Engineer: Which surface of the target does this minibinder cover?

Analyst: The target is a MaoC domain protein dehydratase from Pseudomonadota, and the modelled site spans the end of a helix, the loop after it, and neighbouring strands with an adjoining loop. All structures and binding outcomes here are computed, not measured.

Engineer: The target sequence is: MKPGKTYEELEIGMSHENEHLVTEQDVMDFARVSGDFNPLHVDEEYAKTTVFGTRIAHGALTASFISAILGNDLPGPGAIFTEMNMRFKRPVKIGSKVLVRAEVSEKQDRLNRVTLAVKCSVDDKIVIQGEAKVMVPSSAKK

The starting binder, 86 residues long, is: GLLQIIMNLFEFFLQIVEMNKPPPALVKRTGKKLMKIVNSAKAGGDTDAQLEAKVKQMKKIIQKYMDEHYDQEDKEDEKTGKKFNQ

What does Asp74 to Glu, in the binder's third helix, do?

Analyst: The starting design cannot be placed reliably on the target, so Asp74 has no known partners. The mutant ranks lower and is just as hard to place, leaving no contacts to explain why.

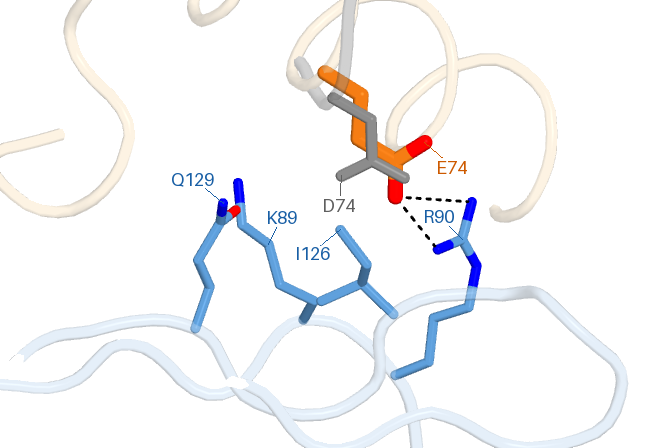
Asp74 to Glu, with the old side chain gray, the new one orange, and target Lys89, Arg90, Ile126 and Gln129 blue. Only one of the repeated predictions is pictured each time, with dashes for its possible hydrogen bonds; only those that persist from model to model count as bonds in the text.

Engineer: And reversing the charge next door, Glu73 to Lys?

Analyst: The contacts of Glu73 are likewise unknown. This design scores below the start, again with an uncertain position. A positive charge may be unwelcome here.

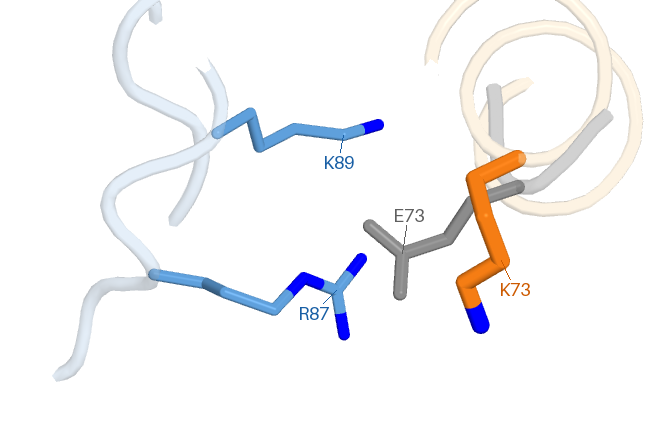
Glu73 to Lys, with target Arg87 and Lys89.

Engineer: What about Tyr65 to Met together with Asp74 to Glu?

Analyst: Both sit in helix 3, without assignable contacts. The pair underperforms the start in silico. No dependable binding mode emerges to say what either mutation does.

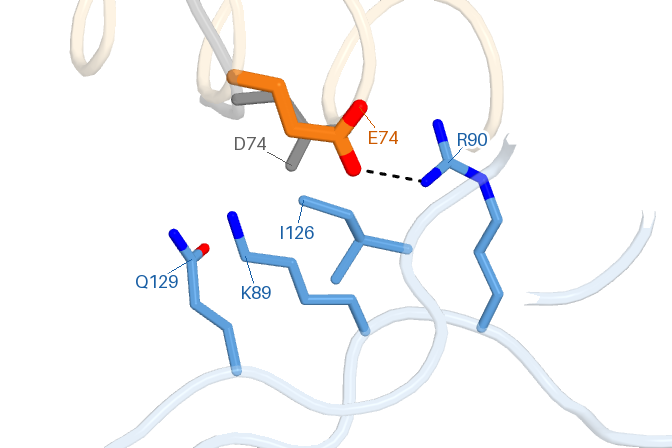
Asp74 to Glu, with target Lys89, Arg90, Ile126 and Gln129.

Engineer: How does Gln63 to Met fare?

Analyst: It replaces a polar helix 3 residue, partners unknown, with a hydrophobic one. The design ranks about level with the start and remains unplaced, so the start is still the working design.

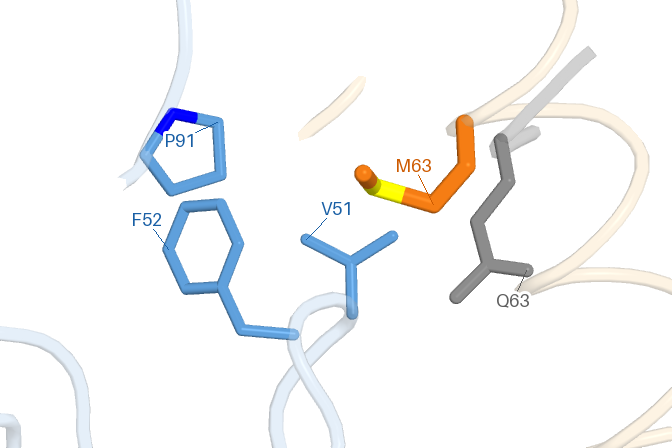
Gln63 to Met, with target Val51, Phe52 and Pro91.

Engineer: And Leu9 to Trp, in helix 1?

Analyst: What Leu9 touches is unresolved. With the much larger tryptophan, the design is expected to be a weaker binder, and there is no trustworthy complex to show why.

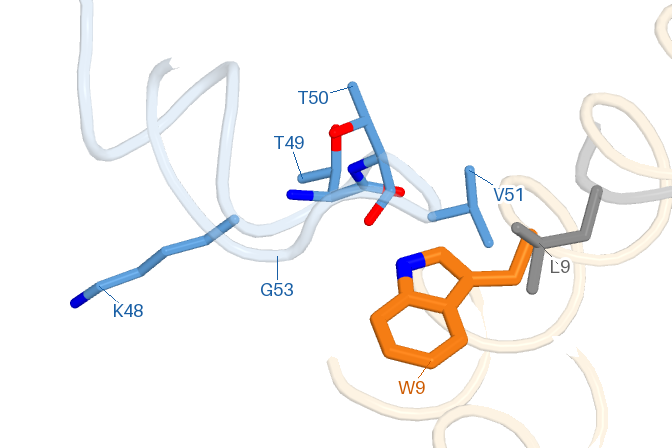
Leu9 to Trp, with target Lys48, Thr49, Thr50, Val51 and Gly53.

Engineer: What happens with Lys59 to Gln plus Asp74 to Glu?

Analyst: Neither helix 3 residue has defined contacts beforehand. This design scores above the start and becomes the working design, now with a credible pose. Gln59 hydrogen-bonds to the backbone of target Lys48 and Thr50 and rests against Val51. Glu74 forms salt bridges with target Lys89 and Arg90 and touches Ile126. Since Glu74 alone ranks lower, Gln59 appears to make the difference, by itself or with Glu74. A neutral amide plausibly suits that stretch of backbone better than lysine does.

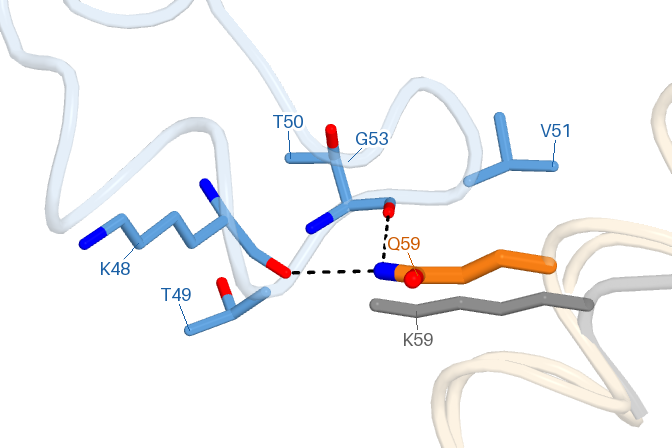
Lys59 to Gln, with target Lys48, Thr49, Thr50, Val51 and Gly53.

Engineer: From there, what of Leu9 to Glu with Phe84 to Tyr?

Analyst: Leu9 lies against target Val51, and Phe84, in a binder loop, against target Gly130. The design ranks far lower and loses its reliable placement. A charge beside hydrophobic Val51 is a plausible cause, but the two mutations cannot be separated.

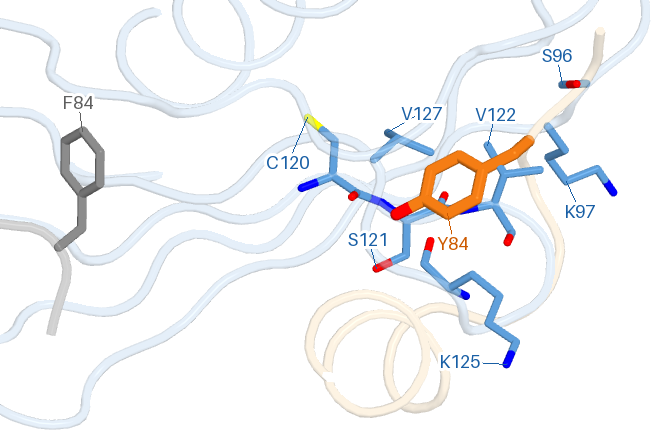
Phe84 to Tyr, with the variant laid onto the earlier design's pose, and target residues including Ser96, Lys97, Cys120 and Val127.

Engineer: And Phe84 to Thr alone?

Analyst: That removes the ring that meets target Gly130. The design scores about the same and is not kept. Thr84 makes no lasting target contact, suggesting that the ring contributes little in this background.

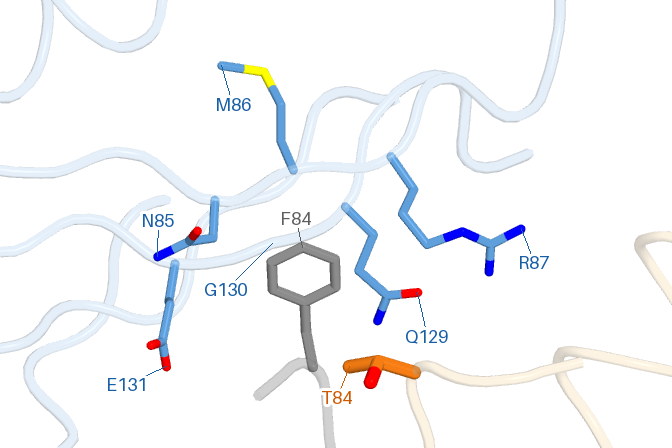
Phe84 to Thr, with target Asn85, Met86, Arg87, Gln129, Gly130 and Glu131.

Engineer: What about Phe84 to His?

Analyst: Here a smaller, polar ring replaces the one on target Gly130. The ranking is essentially unchanged, and Phe84 stays. His84 has no consistent partner, and binder Glu74 loses its salt bridge to target Lys89, apparently at little cost.

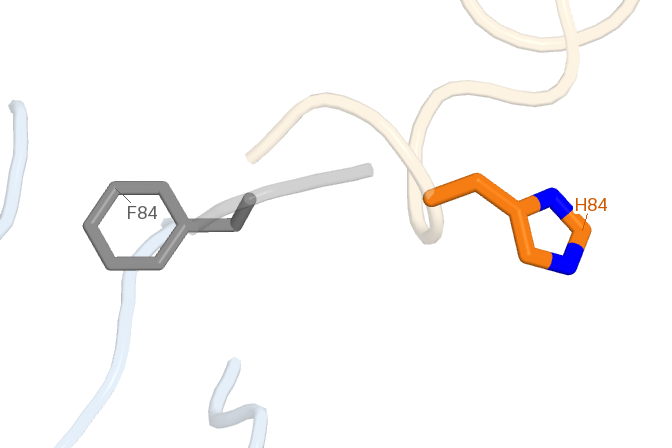
Phe84 to His, with the old binder laid onto the new pose and no target residue close enough to draw.

Engineer: How does Leu9 to Trp behave in the current working design?

Analyst: Leu9 now has a defined partner, target Val51. The mutant scores far below the working design and can no longer be positioned with confidence. The indole is probably too bulky for the space that leucine fills.

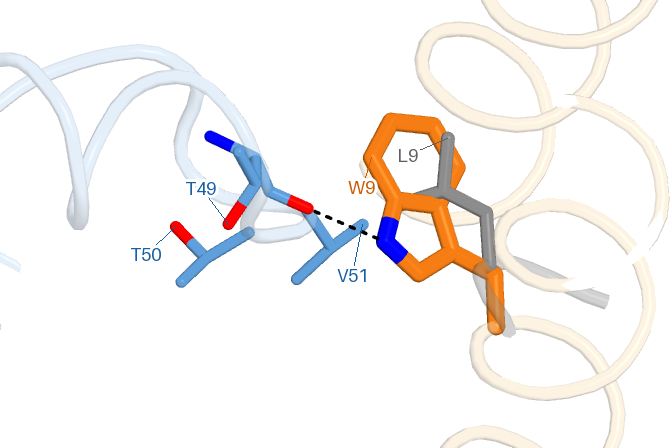
Leu9 to Trp, with target Thr49, Thr50 and Val51.

Engineer: And Gln63 to Met in this background?

Analyst: Gln63 hydrogen-bonds to the backbone of target Val51 and Phe52. The mutant outperforms the working design in silico and replaces it. Met63 nestles against target Val51, Phe52 and Pro91, while binder Tyr70 loses a hydrogen bond to the backbone of target Lys89. Covering that hydrophobic patch seems worth more than the lost bonds. The same mutation may be neutral in the start because that design has no settled interface to build on.

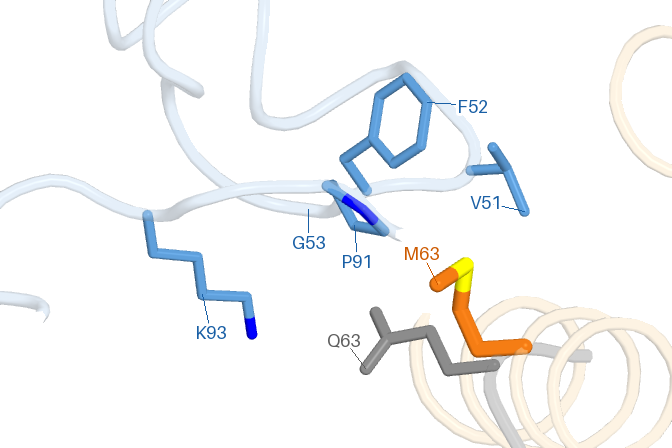
Gln63 to Met, with target Val51, Phe52, Gly53, Pro91 and Lys93.

Engineer: What does Asp67 to Tyr do, one turn along?

Analyst: Asp67 forms salt bridges with target Arg90 and Lys125. This design is expected to be a much weaker binder. Its placement becomes uncertain, likely because a large neutral ring cannot stand in for a compact acid pairing with those positive charges.

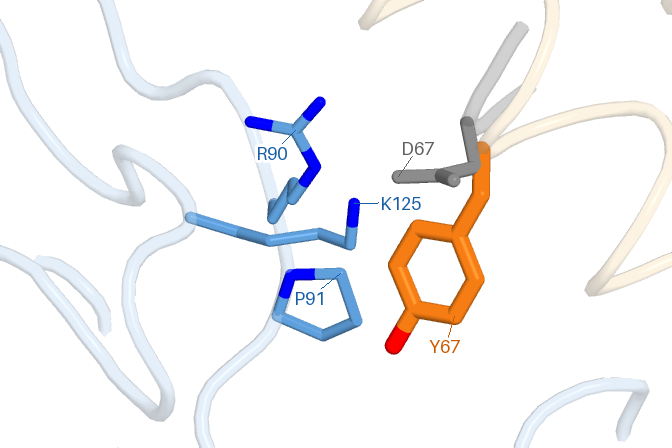
Asp67 to Tyr, with target Arg90, Pro91 and Lys125.

Engineer: And Ile16 to Phe, in helix 1?

Analyst: Ile16 has no regular contact with the target. The design ranks higher, and the mutation is carried forward. Phe16 has none either, but binder Phe84 gains packing against target Asn85 and Met86, and the binder's own Asn85 hydrogen-bonds to target Glu131. The effect may be indirect, through the binder's internal packing.

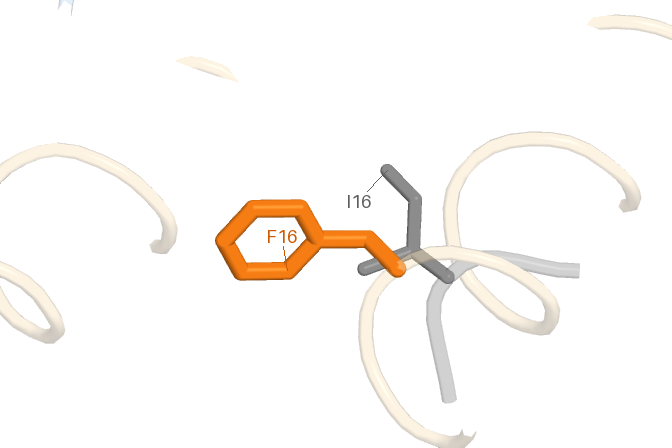
Ile16 to Phe, with no target residue close enough to draw.

Engineer: How about Glu73 to Arg?

Analyst: Glu73 makes salt bridges with target Arg87 and Lys89. The mutant scores below the working design, and Arg73 finds no stable partner. Repulsion from those basic residues would explain both this and the earlier result with lysine.

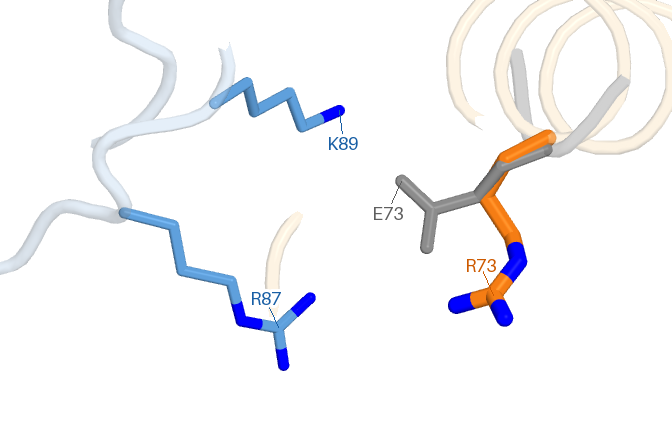
Glu73 to Arg, with target Arg87 and Lys89.

Engineer: What of Tyr65 to Met by itself?

Analyst: Tyr65 makes no sustained target contact. The mutant is expected to be a stronger binder and becomes the working design. Met65 also stays off the target, while Asn20 in binder helix 1 gains a hydrogen bond to target Arg87. The helices may settle differently, though no direct contact explains the gain.

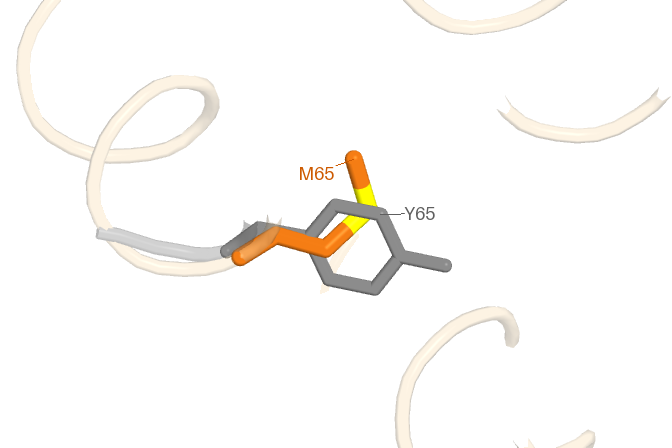
Tyr65 to Met, with no target residue near enough to show.

Engineer: And Met63 to Phe combined with Asp71 to Glu?

Analyst: Met63 covers target Val51, Phe52 and Pro91, and Asp71, also in helix 3, pairs with target Arg90 and Lys125. The design underperforms by a wide margin in silico. Phe63 keeps Phe52 and Pro91 but loses Val51, Glu71 keeps only Lys125, and binder Asp67 loses a backbone hydrogen bond with target Arg90. The rigid ring, the longer acid or both could be disturbing the fit.

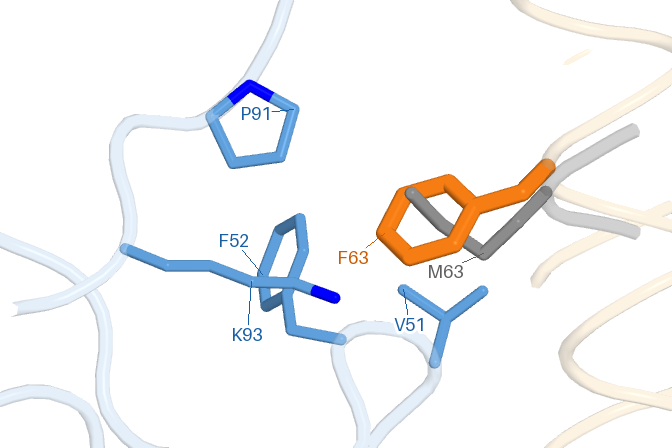
Met63 to Phe, with target Val51, Phe52, Pro91 and Lys93.

Engineer: What does Glu74 to Gln do?

Analyst: Glu74 pairs with target Lys89 and Arg90 and leans on Ile126. The design ranks lower. Gln74 retains the Ile126 contact but neither salt bridge, and since the side chains are similar in size, the missing charge is the likely reason.

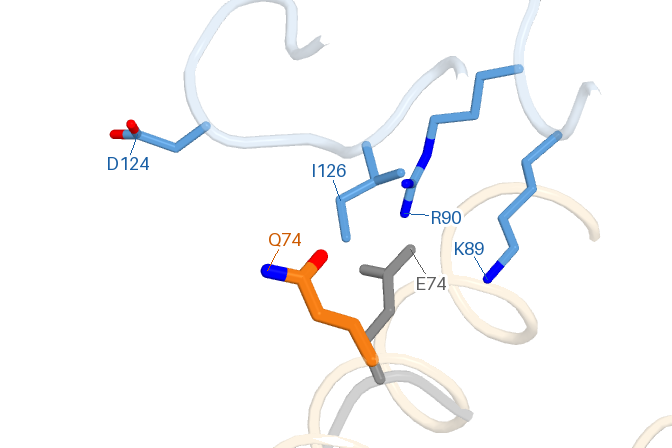
Glu74 to Gln, with target Lys89, Arg90, Asp124 and Ile126.

Engineer: And Leu9 to His with Tyr70 to Asp?

Analyst: Leu9 meets target Val51, and Tyr70, in helix 3, lies along target Lys89 and Arg90. The pair scores far below the working design. His9 contacts target Thr50 and Val51, while Asp70 only grazes Lys89 and Arg90. Binder Glu74 gains packing on target Lys89, but Met63 loses target Val51, and Asn20 its bond to target Arg87. Polarity at position 9 or the lost ring at 70 could be responsible, and neither is isolated.

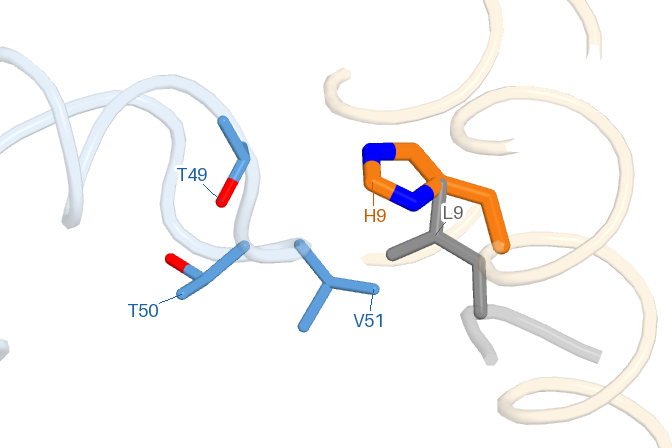
Leu9 to His, with target Thr49, Thr50 and Val51.

Engineer: How does Met63 to Leu compare?

Analyst: Met63 spans target Val51, Phe52 and Pro91. The two designs rank about equally, so methionine stays. Leu63 reaches Val51 and Phe52 but not Pro91, suggesting that covering the first two is enough.

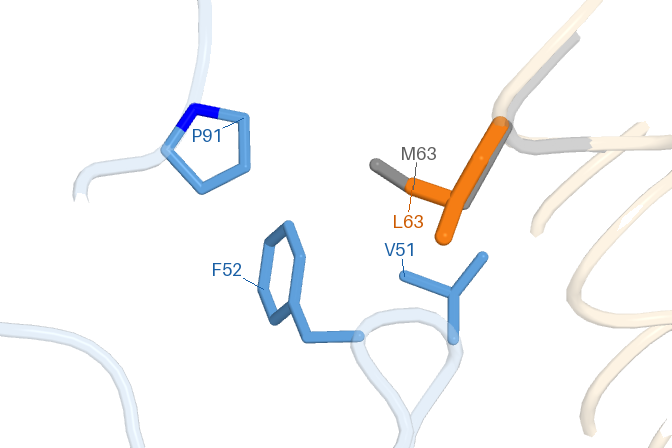
Met63 to Leu, with target Val51, Phe52 and Pro91.

Engineer: Which design ranks highest overall?

Analyst: The one carrying Ile16 to Phe, Lys59 to Gln, Gln63 to Met, Tyr65 to Met and Asp74 to Glu. It scores far above the start, and its interface is predicted with confidence.

Its sequence is: GLLQIIMNLFEFFLQFVEMNKPPPALVKRTGKKLMKIVNSAKAGGDTDAQLEAKVKQMQKIIMKMMDEHYDQEEKEDEKTGKKFNQ

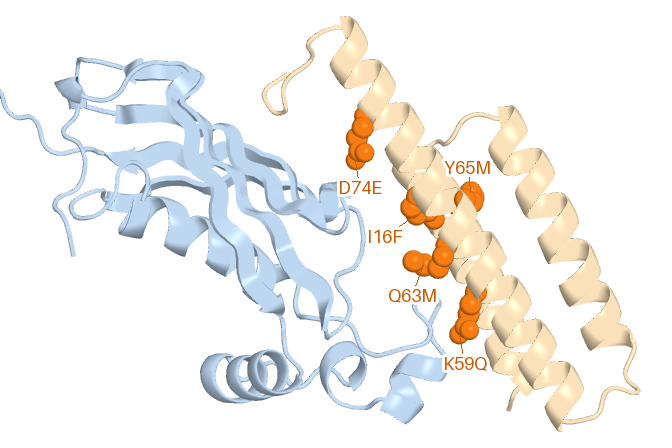
The whole final complex, with the target pale blue, the binder pale orange, and side chains that differ from the start as orange spheres.

Engineer: So what does this target want from a binder?

Analyst: Around target Val51, the predictions favor hydrophobic side chains of the right size. Binder Leu9, Phe12, Ile62 and Met63 gather there, with Ile5 on nearby target Thr49 and a neutral Gln59 bonding to the target backbone. Position 63 accepts methionine or leucine, while position 9 does better with leucine than with bulky tryptophan.

Opposite target Arg87, Lys89, Arg90 and Lys125, they favor an acidic face on helix 3, made of Asp67, Asp71, Glu73 and Glu74, with Tyr70 providing packing and Asn20 a hydrogen bond from helix 1. Phe16 and Met65 are preferred without steady target contacts. Phe84 lies on the target's strands, although threonine and histidine do about as well in an earlier background.

They disfavor a positive charge at binder position 73 and losing the acid at 67 or 74. Polar residues at 9, Phe63, Asp70, Glu71 and Tyr84 also call for caution, though each appears only as half of a pair that ranks far lower.